Biochemist: The target is an outer membrane protein from an unclassified Dhillonvirus: MSNYGYAIYDEHGRDVTGLLTPVFFLDKFTQPSGSKTYHNRPPGKSLKAGYVGTHTWNGTSWGAPSISVSDNTVSWSGFNAGESRFIYTYWG

The starting nanobody, numbered sequentially, is: QVQLVESGGGLVQAGGSLRLSCAASGNLYDYYFMGWYRQTPGSQRELVATIVMSRKYGAGNTNYVDSVKGRFTISGDNAKNTVYLQMSSLKPEDTAVYYCNLWQMSYRGPEMYDYWGQGTQVTVSS

Predicted complex (target, then binder):
């Protein structure tokens, strides 16, 4: 059977499973590429992004997106998205 | 542990409407995603709509697959931990089993994050 599971990654592809606490989510995106600009950023917060993806035994993700977060805009591409794989955003 | 119970499916004529409901219970965090997926025999489940849920702030942003934009509306009642899918202008290609999904982020691992309902059949006749 498959040795793959799912893990939570930051925008740089680092495995943050168990390190990221529940947060005020902004969006869940399930398309392979896209972009969104956010408004009304709370004081002292910045836009954060990451993804839920598939990992191997060594924690390497499959189909990882390229994610760019600049100011209040997230952009991503190249994501092997699916029902249990998605891009997430939040104020952090 | 989270449980999801869908309801509201059935048979409807093309052009008609249905409203699906999904009630969540159990150990819910302050923020979570809910949504609806659908599946026809022989195919993988596909996204229909998602919504951000907050026990503090009510329902947040929604997202839809292009094929249902303008026809389906997802909404939430955060006091009841329940989401609805209002389906209008139904077409025969909307015929599928509709599944409720809940995802919440925890520091413990992804398998504890992803919950699915039993599914409710929607059949749209011409």

Structural biologist: All the structures and binding changes here are computed predictions, not experimental observations.

Biochemist: What do the binder substitutions F33Q and Y107L do in the first round?

Structural biologist: They are predicted to impair binding severely. Phe33 in CDR1 lies against the target's Phe25, Asp27, Lys28, Phe86 and Tyr88, while Tyr107 in CDR3 only grazes target Gly18. The variant has no reliable pose, but polar glutamine probably suits that largely aromatic patch poorly.

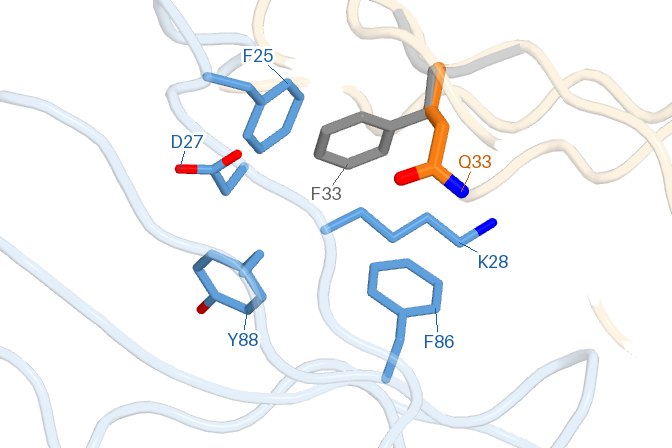
F33Q overlaid on the earlier pose near target Phe25, Phe86 and Tyr88, with the old side chain gray, the new orange and the target blue. Each close-up shows one of several predicted models, with close polar atoms joined by dashes; the discussion ignores those that don't recur across predictions.

Biochemist: What about F33W with P110G?

Structural biologist: The modelled interface deteriorates, and the binder's placement becomes uncertain. Tryptophan may be too bulky for Phe33's site, or glycine may loosen CDR3 where Pro110 rests on target Thr17.

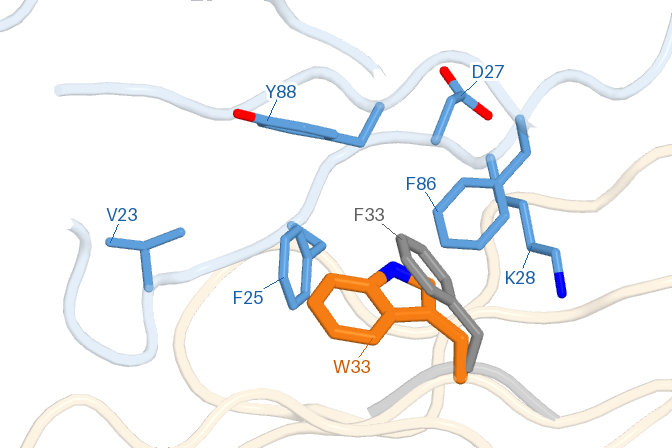
F33W overlaid on the earlier pose near target Phe25, Lys28 and Tyr88.

Biochemist: And Y31R with V52G?

Structural biologist: The pair is predicted to impair binding greatly. In the starting design, CDR1's Tyr31 covers target Val23 and Phe24, and CDR2's Val52 meets target Phe25. No dependable pose emerges, but adding a charge and removing a side chain could both undermine this nonpolar packing.

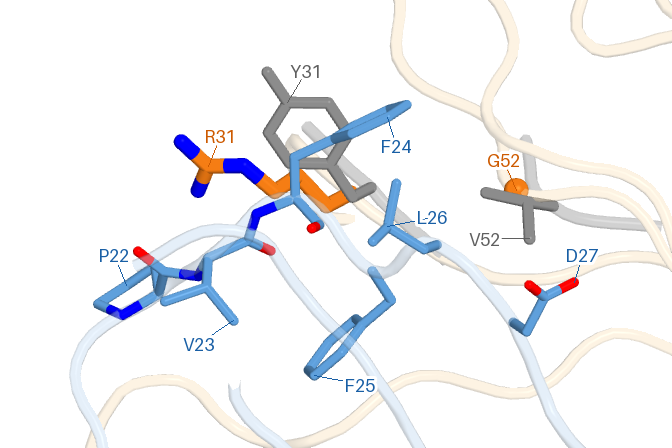
Y31R and V52G beside target Val23, Phe24 and Phe25.

Biochemist: How do Y31V and T50Y fare?

Structural biologist: The modelled interface deteriorates sharply, leaving no trustworthy pose. Valine has less reach than Tyr31 toward target Val23 and Phe24, while tyrosine may crowd the spot where framework Thr50 meets target Lys28.

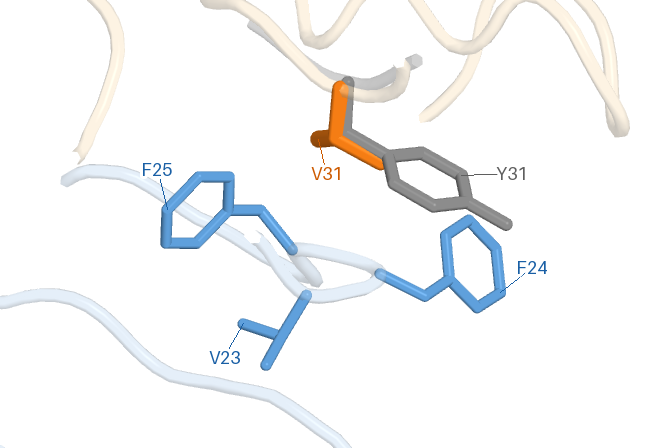
Y31V superimposed on the earlier pose beside target Val23 and Phe24.

Biochemist: What happens with M105S and Y107G?

Structural biologist: Together they are predicted to improve binding, and this becomes the current lead. In CDR3, Met105's packing against target Ile8, Leu20 and Phe25 gives way to a hydrogen bond from Ser105 to the Leu20 backbone. Gly107 brushes target Gly18, Leu20 and Thr21, where tyrosine grazes only Gly18. Smaller residues may let the loop settle closer, though neither can be credited alone.

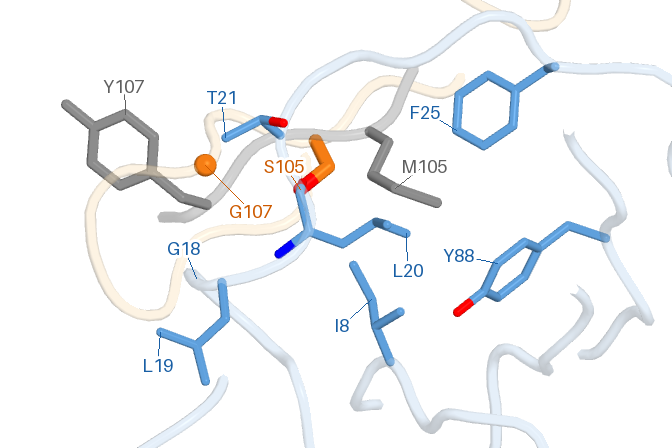
M105S and Y107G with target Ile8, Gly18, Leu20 and Phe25.

Biochemist: On that lead, what do Y31V and P110S do?

Structural biologist: They are predicted to impair binding heavily, and the binder cannot be placed with confidence. Tyr31 now spans target Val23, Phe24 and Phe25, whereas Pro110 hardly reaches target Thr17, so losing the aromatic ring seems the likelier cause.

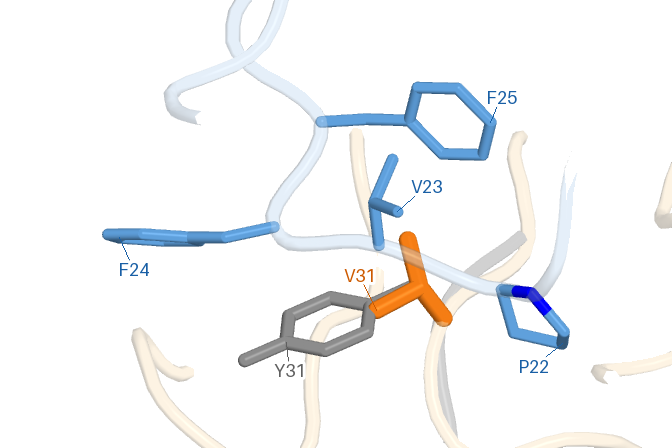
Y31V laid onto the earlier pose near target Val23, Phe24 and Phe25.

Biochemist: And S105P with G107Y?

Structural biologist: The modelled interface deteriorates greatly, with no convincing pose. Proline cannot make serine's hydrogen bond to target Leu20, and tyrosine restores bulk nearby. Both also restrict the backbone, which may alter the loop's fit.

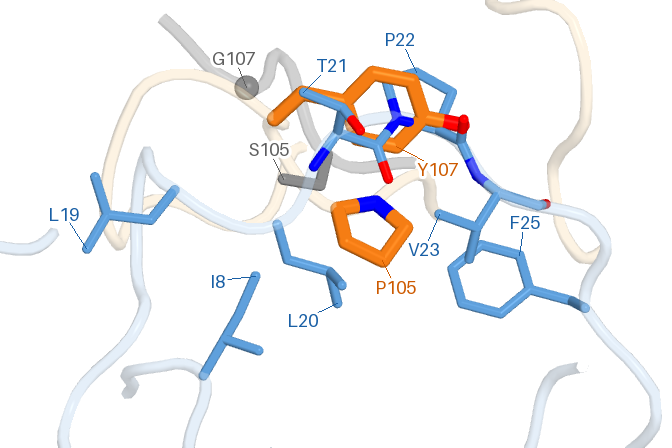
S105P and G107Y overlaid on the earlier pose near target Leu20 and Thr21.

Biochemist: What does D114F do alone?

Structural biologist: It is predicted to impair binding severely. Asp114 in CDR3 hydrogen-bonds to target Ser84, which a phenyl ring cannot do. The new geometry is uncertain, but the lost bond, the added bulk or both could be responsible.

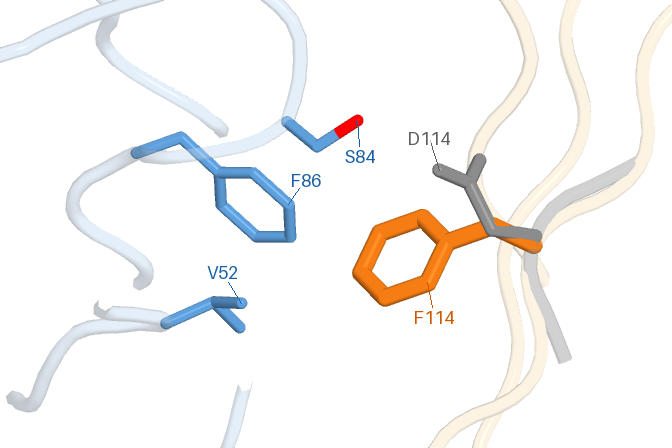
D114F overlaid on the earlier pose beside target Val52, Ser84 and Phe86.

Biochemist: How about Y31F with P110H?

Structural biologist: Here the modelled interface deteriorates sharply, and no pose is reliable. Phenylalanine keeps the ring that Tyr31 lays on target Val23, Phe24 and Phe25, and Pro110 only skims target Thr17, so the contacts do not explain so large an effect.

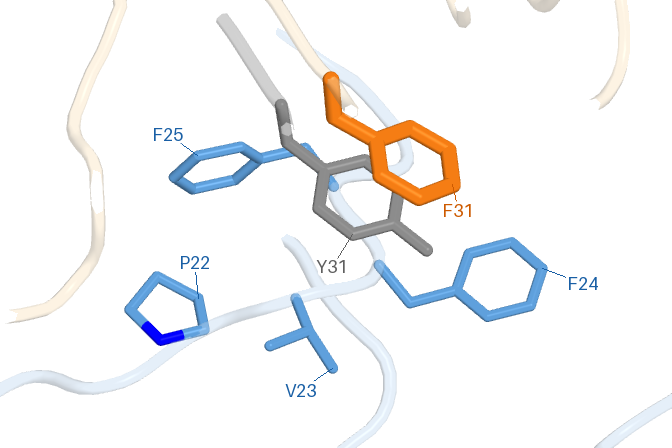
Y31F beside target Val23, Phe24 and Phe25.

Biochemist: What does V52A do alone?

Structural biologist: The modelled interface improves, and Ala52 joins the current lead. Valine's packing on target Phe25 becomes a light touch on Phe25 and Leu26. The binder's Asn61 and Asn63 also lose hydrogen bonds to the target backbone at Leu26 and Lys28, respectively. These losses do not explain the gain, though a smaller side chain might relieve crowding.

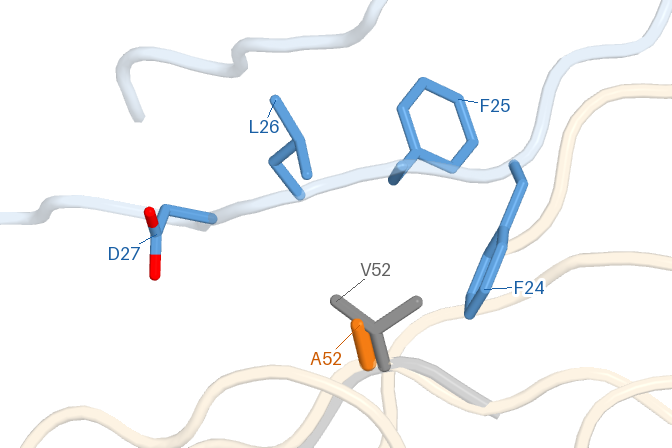
V52A near target Phe25 and Leu26.

Biochemist: What comes of G58A with G107M?

Structural biologist: That round is predicted to impair binding greatly, leaving the pose unresolved. Gly58 in CDR2 grazes target Phe24, and Gly107 skims target Gly18, Leu20 and Pro22. Either site may need glycine's small size or backbone freedom.

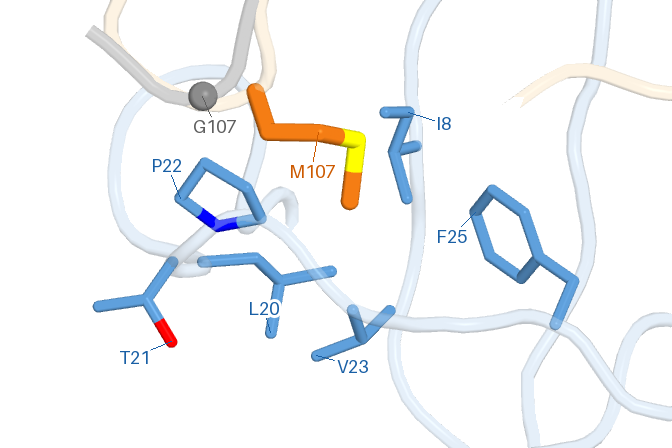
G107M near target Leu20, Thr21 and Pro22.

Biochemist: And S54I?

Structural biologist: The modelled interface deteriorates severely. Ser54 in CDR2 sits against target Phe24. Isoleucine could in principle pack on an aromatic ring, but its branched bulk may not fit here; there is no dependable pose to confirm that.

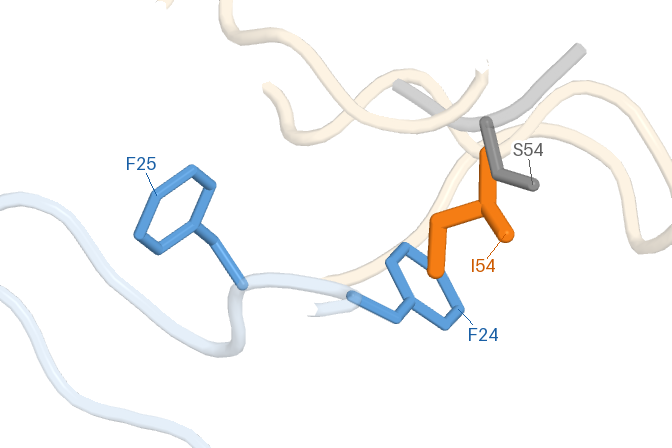
S54I superimposed on the earlier pose beside target Phe24 and Phe25.

Biochemist: What about A52V with S54R?

Structural biologist: These are predicted to impair binding heavily, with the placement again uncertain. Valine reverses the favorable trimming beside target Phe25, and arginine puts a long, charged side chain where serine meets target Phe24. Space there may be limited.

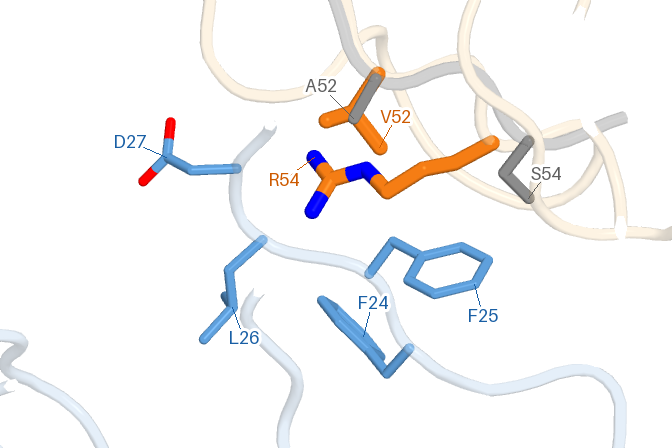
A52V and S54R with target Phe24, Phe25 and Leu26.

Biochemist: How do T50I and Y115D fare?

Structural biologist: The modelled interface deteriorates greatly, and no clear pose emerges. Isoleucine removes Thr50's hydroxyl and adds bulk beside target Lys28. Tyr115 in CDR3 has no consistent target contact, so any effect of aspartate there may be indirect.

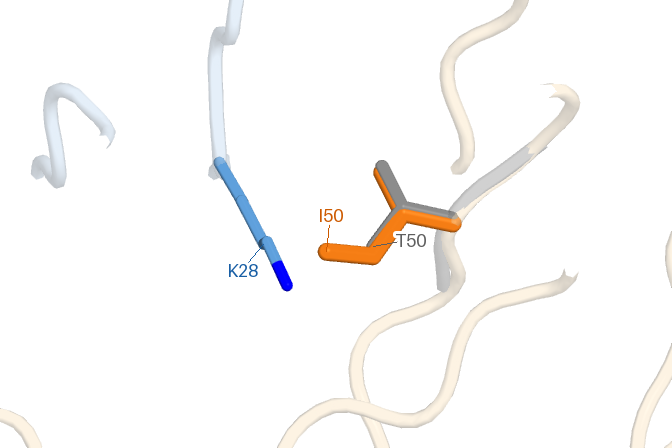
T50I laid onto the earlier pose beside target Lys28.

Biochemist: And S105V with Y115M?

Structural biologist: The pair is predicted to improve binding, and both enter the current lead. By this stage Ser105 merely grazes target Ile8, whereas Val105 packs against target Leu20 and Phe25. Position 115 makes no steady contact either way. Elsewhere, binder Phe33 loses its packing on target Phe86, as does binder Asn61 on target Leu26. A compact hydrophobic residue at 105 plausibly outweighs those losses, but its effect is not isolated.

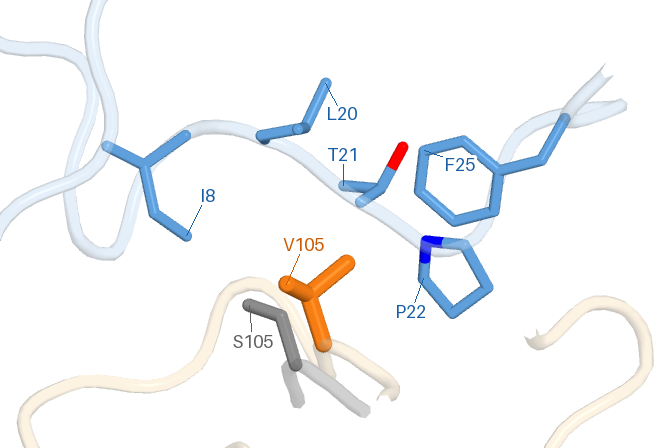
S105V near target Ile8, Leu20 and Phe25.

Biochemist: What do G107N and Y113S do?

Structural biologist: The modelled interface deteriorates. Gly107 now shares a backbone-to-backbone hydrogen bond with target Leu20, and CDR3's Tyr113 rests on target Ile8. Neither replacement keeps a steady contact, and new packing between binder Trp116 and target Glu83 apparently fails to compensate.

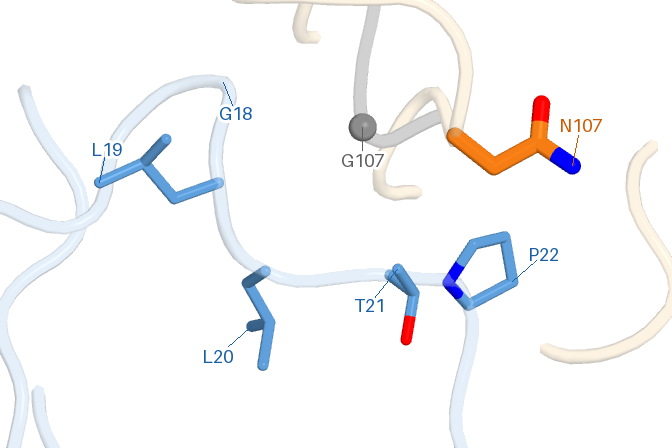
G107N beside target Gly18, Leu20 and Pro22.

Biochemist: What about A52V with G107T?

Structural biologist: They are predicted to impair binding severely, with no reliable pose. Valine again adds bulk near target Phe25, while branched threonine may disfavor the conformation that lets Gly107 bond to the target's Leu20 backbone.

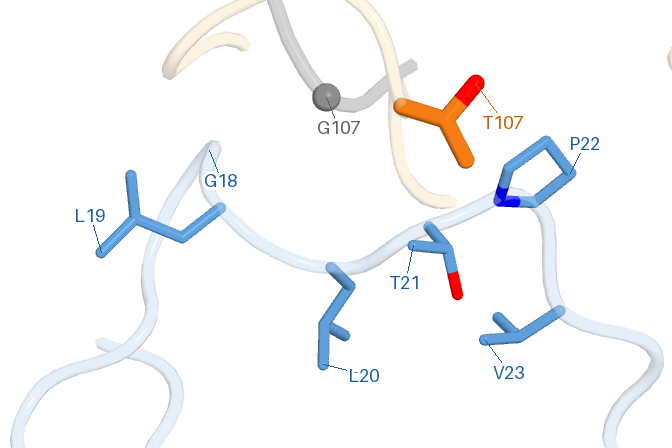
G107T beside target Leu19, Leu20 and Thr21.

Biochemist: Which design comes out best overall?

Structural biologist: The one carrying V52A, M105V, Y107G and Y115M. Its modelled interface improves greatly over the start and is confidently predicted: QVQLVESGGGLVQAGGSLRLSCAASGNLYDYYFMGWYRQTPGSQRELVATIAMSRKYGAGNTNYVDSVKGRFTISGDNAKNTVYLQMSSLKPEDTAVYYCNLWQVSGRGPEMYDMWGQGTQVTVSS

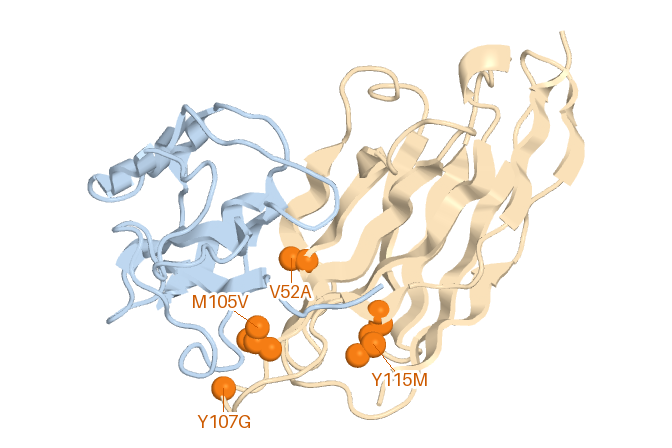
The final complex, with the target pale blue, the binder pale orange and the side chains that differ from the start as orange spheres.

Biochemist: So what does this target want from a binder?

Structural biologist: The predictions favor aromatic side chains over its hydrophobic surface. Binder Tyr31 covers target Val23 and Phe24, Phe33 meets Phe25 and Tyr88, and Trp103 spans Ile8, Phe25, Val52 and Phe86. The binder's Tyr29, Tyr57 and Tyr113 add packing on target Pro22, Phe24 and Ile8, respectively.

Polar partners complete the site: binder Asp114 bonds to target Ser84, Asn61 and Asn63 to Asp27, and Tyr37 and Asn101 to Lys28. Of these, only Asp114 is tested by substitution.

Close to the target's Leu20, Phe24 and Phe25, the predictions favor compact binder residues: alanine at 52, serine at 54, valine at 105 and glycine at 107, whose backbone supplies the contact. They argue against enlarging 52 or 54 and against phenylalanine at 114. Replacing Tyr31, Phe33, Thr50, Gly107 or Pro110 also looks unfavorable, though that evidence comes entirely from paired substitutions.